The target was a DUF7716 domain-containing protein from Sorangium cellulosum, possibly a single domain of it: MAKLLDLITNIDQLDREDVICAKPEWHPDSEARVFRLTEDCRVPDEATSLGYKYFLEVDIIRQVLEEFRSRPDASINEKCERIIHYATYDA

The starting design was a minibinder of 87 residues: QQEVEAEVLEEFIEAGVRKFRLSVDGEEFIATRLNGKLVFQRRTDENGDIVRRVPADLETDDTVTFTYKNKNGKTITVTIPKSDLER

Computed backbone of the complex, before any changes:
């Protein structure tokens, strides 16, 4: 099973048109999966039925990660926690 | 390629974050800032099920622009004067 941390680590390999959904409560080891939004831009029922909740678009995660260009020594866990914080409080 | 202007419906604060509610081509968006750059969120229903967040494509001194695909797959380009977002 994929973890949220693993998907974020490999974010450059994901399709910008996709969304990440993750099982709450959100933390770096949360079970997470990539989904394509439906044509009317909703999370597919498949994700919801499996207990996944909408987390963030791939494109948005990449934008959050841009803040770390000035901090090249930041760990992947720090990046992941920042993304989770954005999804939880600022989104 | 279609260009549309946004109408600012409301400015509000939610959990300490300043947000703008926009009308764009009959759809509602929420604009907020992420690390100084605008991000736009579209909601598709009143239950809070989202659906799309897009970062701004271009921000100049006077305007911000983003693009999205509507439910028909058509690319819509939205340009907003920054003065509309500075209340």
């Amino acid at each position: 099973m994929a973890k949220l941390l693993d998907l974020i680590t490999n974010i450059d390999q994901l399709d910008r048109e996709d969304v990440i959904c993750a099982k709450p409560e959100w933390h770096p080891d949360s079970e997470a999966r990539v989904f394509r939004l439906t044509e009317d831009c909703r999370v597919p029922d498949e994700a919801t039925s499996l207990g996944y909740k909408y987390f963030l678009e791939v494109d948005i995660i990449r934008q959050v990660l841009e803040e770390f260009r000035s901090r090249p020594d930041a760990s992947i866990n720090e990046k992941c926690e920042r993304i989770i914080h954005y999804a939880t409080y600022d989104a | 390629q279609q260009e549309v202007e946004a109408e600012v419906l409301e400015e509000f604060i939610e959990a300490g974050v300043r947000k703008f509610r926009l009308s764009v081509d009959g759809e509602e968006f929420i604009a907020t800032r992420l690390n100084g750059k605008l991000v736009f969120q579209r909601r598709t229903d009143e239950n809070g099920d989202i659906v799309r967040r897009v970062p701004a494509d271009l921000e100049t001194d006077d305007t911000v622009t983003f693009t999205y695909k509507n439910k028909n797959g058509k690319t819509i380009t939205v340009t907003i004067p920054k003065s509309d977002l500075e209340r």

The site combined a target strand running from Y54 to E57, a helical surface bearing D59, I60, Q63, V64, E67 and Y86, and loops around C41 and the terminal D90 and A91. It thus mixed hydrophobic patches with acidic side chains. The binder approached it mainly through strands 4 to 6 and their adjoining loops. Each mutant was made from the best design so far, called the working design, and compared with it. All structures and binding outcomes described here were computed, not measured.

The first mutant carried V51→I in strand 6, where the valine rested against target C41. Predicted binding was essentially unchanged, and the valine stayed. Isoleucine only grazed target C41 and E57, so its extra carbon apparently found nothing useful to fill.

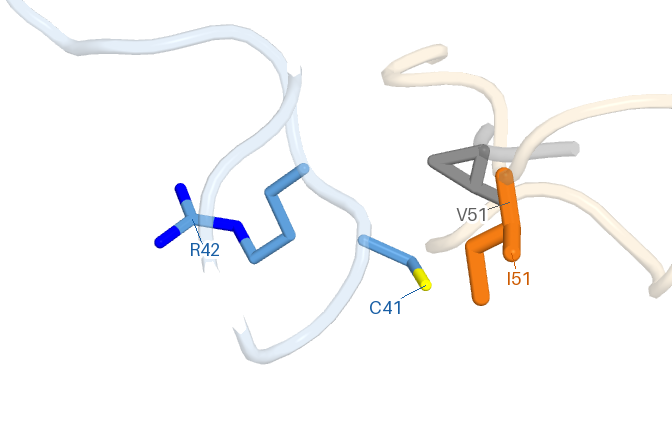
V51→I near target C41 and R42, with the old side chain gray, the new one orange and target residues blue. In every panel, a dashed line is a polar contact in that particular model; the discussion ignores those that don't recur across predictions.

Farther along that strand, P55→Y replaced a proline lying against target D59 and I60. Predicted affinity held about level, and the substitution was not kept. Tyrosine touched target I60 and Q63 but no longer D59, which may have been an even trade.

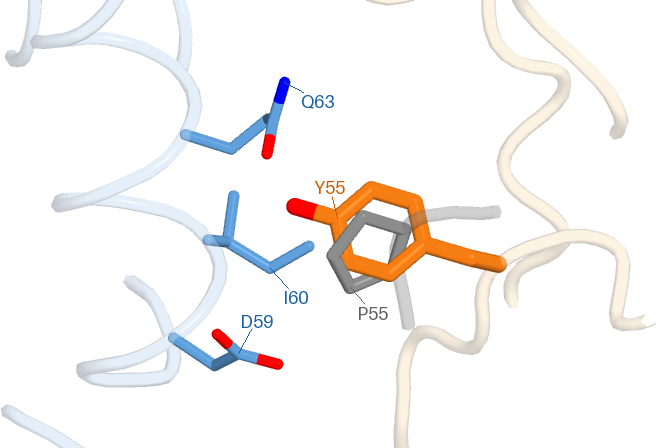
P55→Y with target D59, I60 and Q63.

In strand 4, L34→Q changed a leucine nestled among target Q63, V64 and Y86. Predicted affinity fell sharply. The mutant could not be placed on the target with confidence, so its contacts were unknown. A polar amide probably made a poor partner for the valine and aromatic ring that leucine had covered.

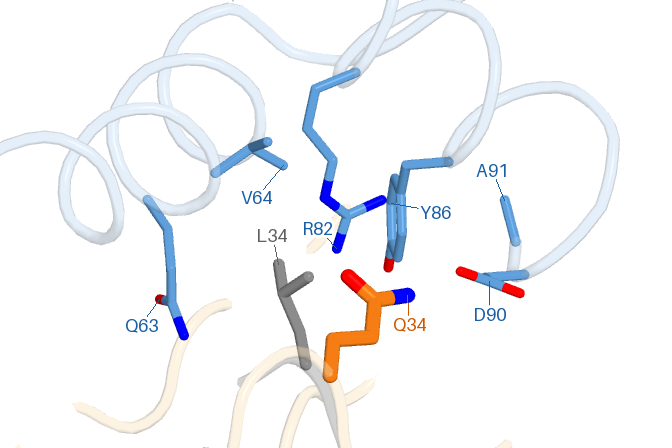
L34→Q laid onto the earlier design's pose, near target Q63, V64 and Y86.

The next mutant paired D45→N, in a loop with no lasting target contact, with R52→M in strand 6, where arginine only brushed target E17, L37 and E57. Predicted binding was much stronger, and this became the working design. N45 still made no steady contact, while M52 settled against target C41. Methionine's flexible, nonpolar chain suits a cysteine neighbor and offered a plausible explanation, but neither substitution was tested alone.

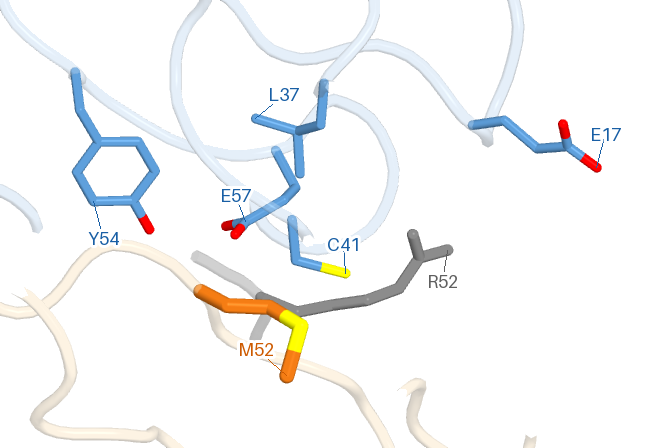
R52→M with target E17, L37, C41, Y54 and E57.

N35→I and R53→G were then made together. The loop residue N35 hydrogen-bonded to the backbone of target Q63 and V64 and touched E67. In strand 6, R53 hydrogen-bonded to target Y54, made a backbone hydrogen bond with E57, and lay against L56, I60 and Y86. The pair was predicted to impair binding severely. No reliable complex emerged. Isoleucine lacks a hydrogen-bonding side chain and glycine has no side chain at all, so either could have been responsible.

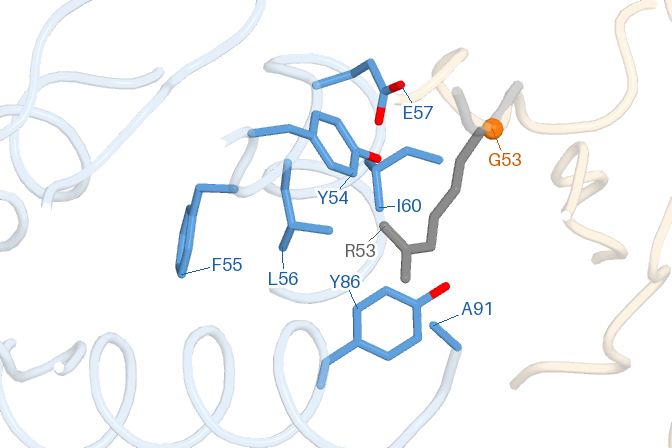
R53→G laid onto the earlier design's pose, near target Y54, L56, E57, I60 and Y86.

Q41→D altered a strand 5 glutamine that lightly touched target D90. Predicted binding was far weaker, and the binder's placement became uncertain. A likely cause was repulsion between the new carboxylate and that of target D90.

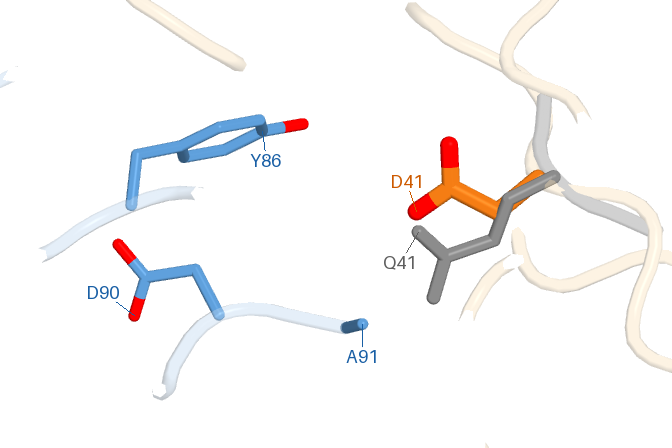
Q41→D laid onto the earlier design's pose, near target Y86, D90 and A91.

Another mutant combined V51→M with R53→K. By now V51 only skimmed target C41, Y54 and E57, while R53 spanned the target's strand and helices. Predicted affinity fell steeply. M51 remained marginal, and K53 kept the hydrogen bonds to target Y54 and E57 and the packing against L56, I60 and Y86, even adding A91. These contacts did not explain the loss.

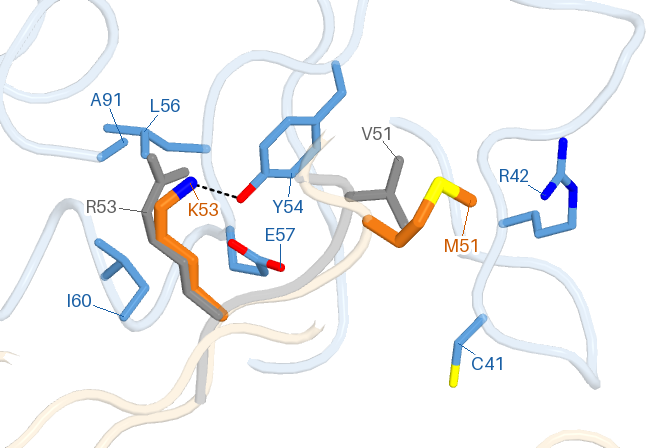
V51→M and R53→K with target C41, Y54, L56, E57, I60 and A91.

L34→Y came with K69→L. Besides its packing, L34 now made a backbone hydrogen bond with target Q63, and K69, in strand 8, sat just within reach of target E39 and C41. The result was much weaker predicted binding, with no dependable arrangement of the two proteins. Tyrosine may have been too bulky for the leucine's place, although its effect could not be separated from that of losing the lysine.

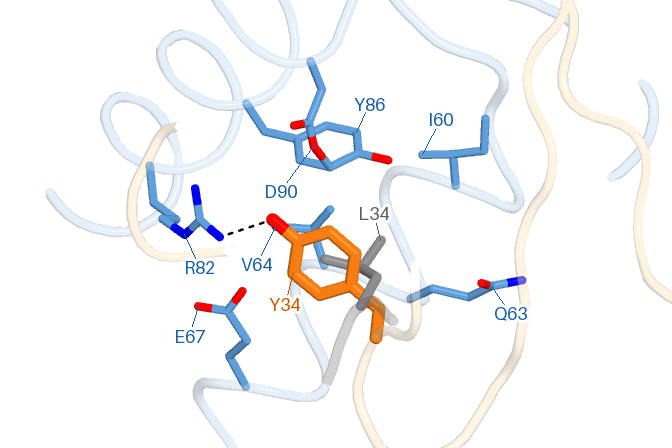
L34→Y with target I60, Q63, V64 and Y86.

R53→Q changed only the arginine that bonded with target Y54 and E57 and covered L56, I60 and Y86. Predicted affinity fell. Glutamine kept those hydrogen bonds and added one to target Y86, but it no longer packed against L56, and binder M52 lost its hold on target C41. The shorter side chain seemingly filled the site less completely.

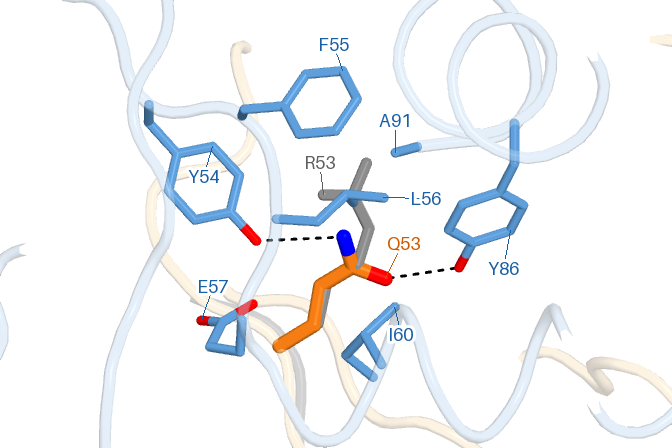
R53→Q with target Y54, L56, E57, I60 and Y86.

In strand 2, I13→T replaced an isoleucine that had no persistent contact with the target. Predicted affinity rose, and T13 joined N45 and M52 in the working design. Threonine made no steady contact either, but binder R53 gained a backbone hydrogen bond with target Y54. The effect was presumably indirect, perhaps a small adjustment of the sheet that aligned strand 6 better with the target's strand.

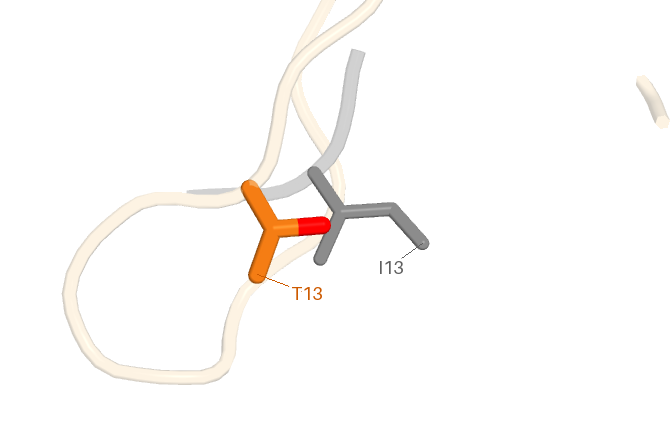
I13→T, with no target residue close enough to be drawn.

L38→I, in strand 5, likewise involved a residue without steady target contact. It was predicted to impair binding greatly. I38 stayed off the interface, yet binder V17 lost its packing against target A91, binder K19 its salt bridge to target D90, and binder L34 its backbone hydrogen bond with target Q63. K19 bonded to the backbone of target A91 instead. Moving the side chain's branch closer to the backbone may have shifted the sheet that presented these residues.

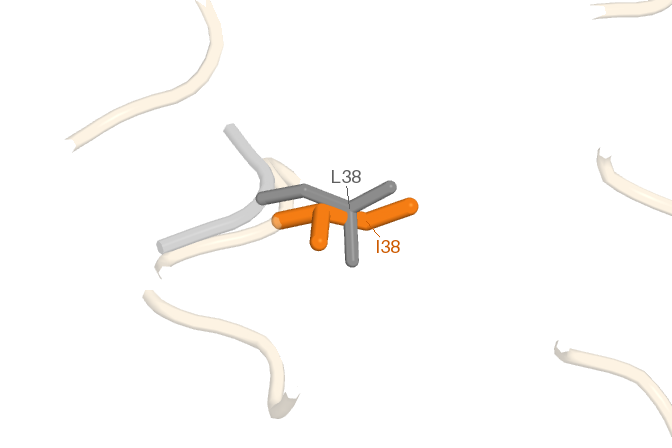
L38→I, with no target residue near enough to appear.

K69→R exchanged a lysine that by this stage leaned on target C41. Predicted binding became much weaker. Arginine only grazed target E39 and C41. Binder I50 gained contact with target Y54, but binder R43 lost a salt bridge to target D90, and binder R53 lost its backbone bond with target Y54. Since the charge was unchanged, arginine's broader tip was the likelier problem.

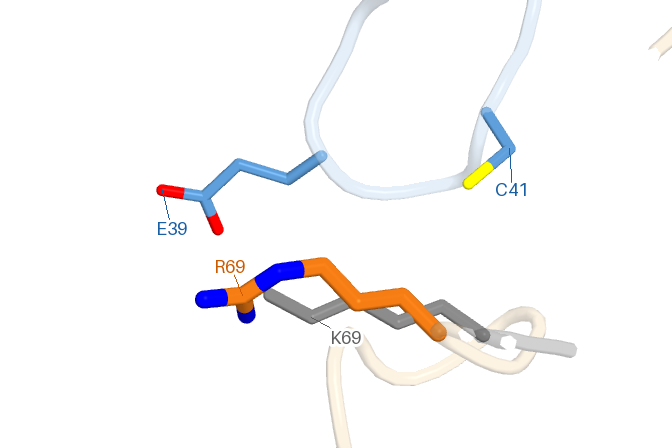
K69→R with target E39 and C41.

L34→I put an isomer in place of the leucine that contacted target Q63, V64 and Y86. A large fall in predicted affinity followed, and no trustworthy binding position was found. Together with the glutamine and tyrosine mutants, this suggested that the patch required leucine's particular shape as well as its hydrophobicity.

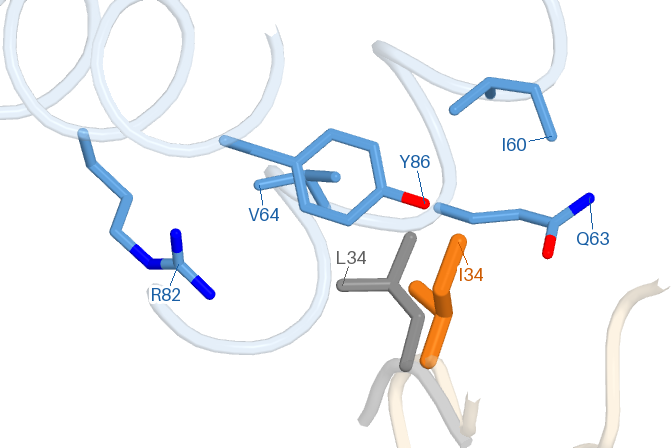
L34→I with target I60, Q63, V64, R82 and Y86.

R53→K was next made alone. In this working design, the arginine formed a salt bridge with target D90 on top of its contacts with Y54, L56, E57, I60 and Y86. Predicted binding was far weaker. Lysine still reached target Y54, E57 and I60, but gave up L56, Y86, the salt bridge and the backbone bond with Y54. Binder V17, K37 and Q41 also lost contacts. Positive charge alone evidently could not stand in for arginine's reach and flat, hydrogen-bonding tip.

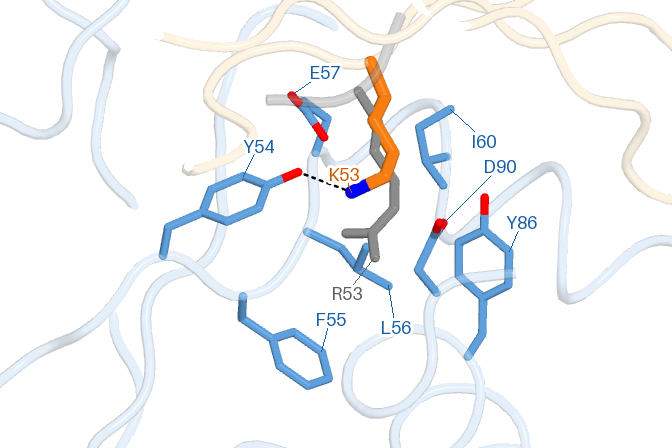
R53→K with target Y54, L56, E57, I60, Y86 and D90.

R53→Q was then repeated with T13 present, starting from that same network of arginine contacts. It was again predicted to impair binding. Glutamine hydrogen-bonded to target Y54 and Y86 and retained E57 and I60, but lost L56 and D90. Binder K19 and Q41 lost bonds to target D90 too, although binder Q41 and I50 found other contacts. The hydrogen bonds to target Y86 might explain why glutamine cost less than lysine.

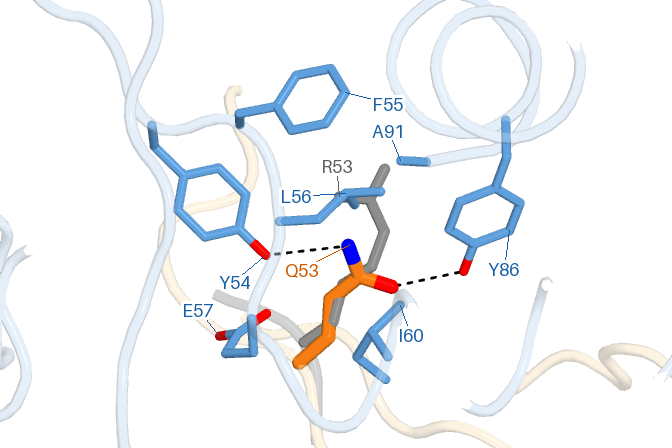
R53→Q with target Y54, E57, I60, Y86 and A91.

N35→Q lengthened the loop residue that bonded to the backbone of target Q63 and V64 and lay against E67. Predicted affinity fell substantially. Glutamine kept only the packing against target E67, and a new contact between binder I50 and target Y54 did not compensate. Hydrogen bonds depend on distance and angle, so one extra methylene probably carried the amide out of position.

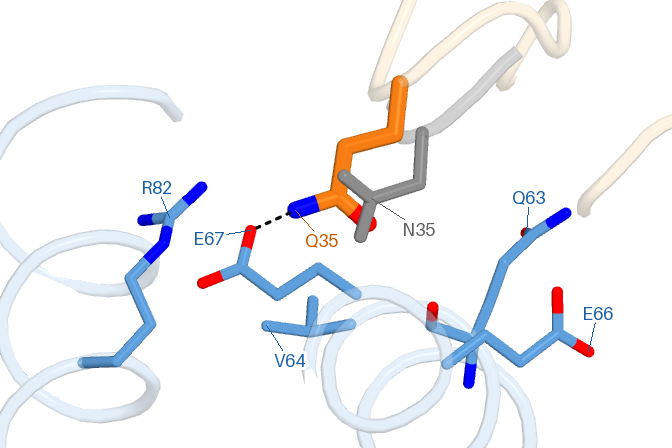
N35→Q with target Q63, V64, E66, E67 and R82.

R53→I placed a branched hydrocarbon where arginine had linked target Y54, L56, E57, I60, Y86 and D90. Binding was predicted to be much weaker, and the complex could not be modelled with confidence. Despite the partly hydrophobic surroundings, a short side chain unable to form hydrogen bonds appeared inadequate here.

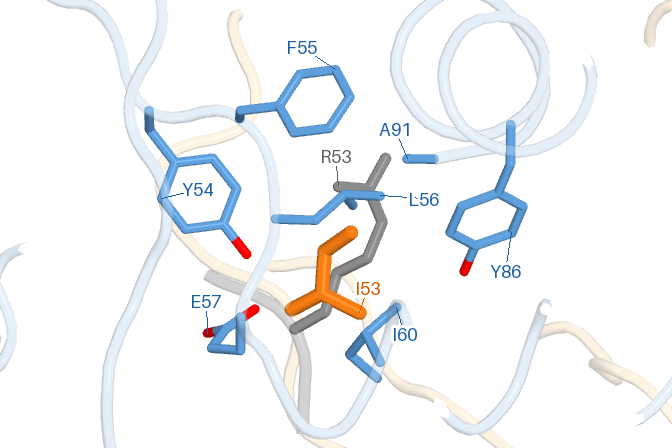
R53→I with target Y54, L56, E57, I60 and Y86.

P55→L replaced the strand 6 proline, which now touched only target I60. The substitution was predicted to improve binding and entered the working design. Leucine spread across target D59, I60 and Q63, while binder I50 gained contact with target D90. It seemed to cover this helical surface more fully than either proline or the tyrosine tried in the starting design.

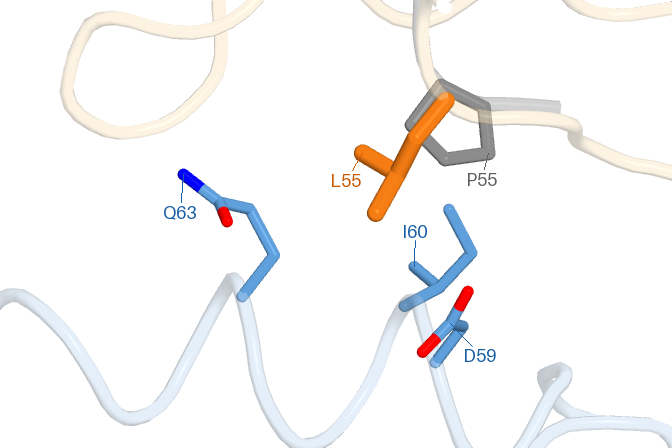
P55→L with target D59, I60 and Q63.

V54→W and L55→I changed adjacent residues, a valine at the fringe of target I60 and the leucine covering target D59, I60 and Q63. Predicted affinity fell by a wide margin. I55 kept the same partners, and W54 merely brushed target C41. Binder M52 and R53 gained some packing, but binder V17 left target A91 and binder K19 lost its bond to the backbone of target D90. Tryptophan's bulk or isoleucine's branching may have tilted the binder, and the pair could not be disentangled.

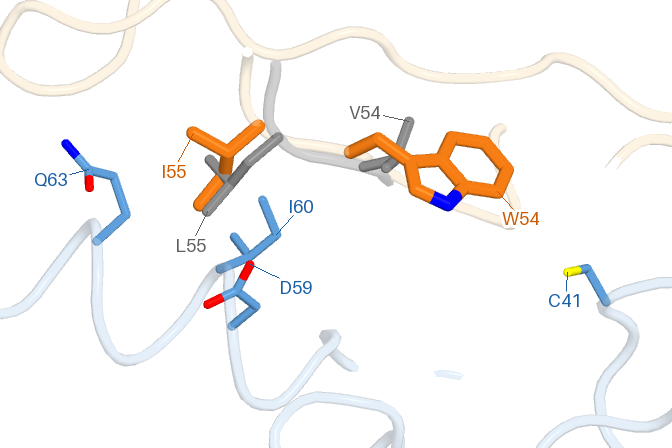
V54→W and L55→I with target C41, D59, I60 and Q63.

The best design overall carried I13→T, D45→N, R52→M and P55→L. Its predicted binding was much stronger than that of the starting design, and its interface was modelled with confidence. Its sequence was: QQEVEAEVLEEFTEAGVRKFRLSVDGEEFIATRLNGKLVFQRRTNENGDIVMRVLADLETDDTVTFTYKNKNGKTITVTIPKSDLER

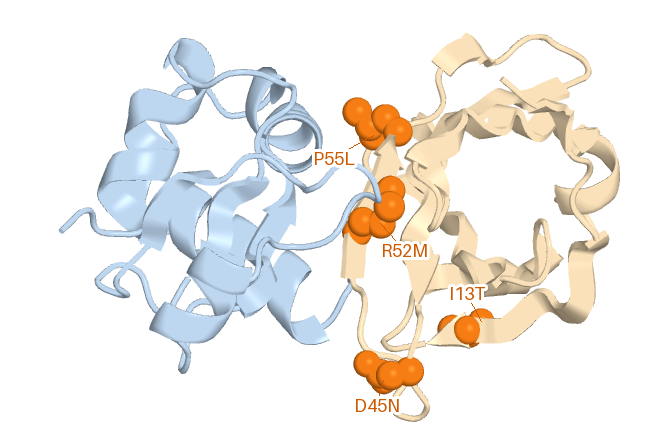
The whole final complex, with the target pale blue, the binder pale orange and side chains that differ from the start as orange spheres.

Against this target, the predictions favored a binder anchored by L34, N35 and R53. Position 34 called for leucine's shape against target Q63, V64 and Y86, and position 35 for a short amide able to bond to the helix backbone. Position 53 called for arginine, which combined hydrogen bonds to the target's strand, packing against L56, I60 and Y86, and a salt bridge to D90.

Around those anchors, the predictions favored leucine at 55 over the target helix, lysine at 69 beside target C41, and methionine at 52 by the same cysteine, though that was tested only alongside N45. Target D90 was met by the positive or polar binder residues K19, Q41 and R43, and an acid at binder position 41 was best avoided. So were seemingly conservative swaps at the anchors, where similar chemistry in a different shape sharply lowered predicted affinity. Residues off the interface mattered as well: threonine at 13 and leucine at 38 were preferred, probably for how they positioned the contacting strands.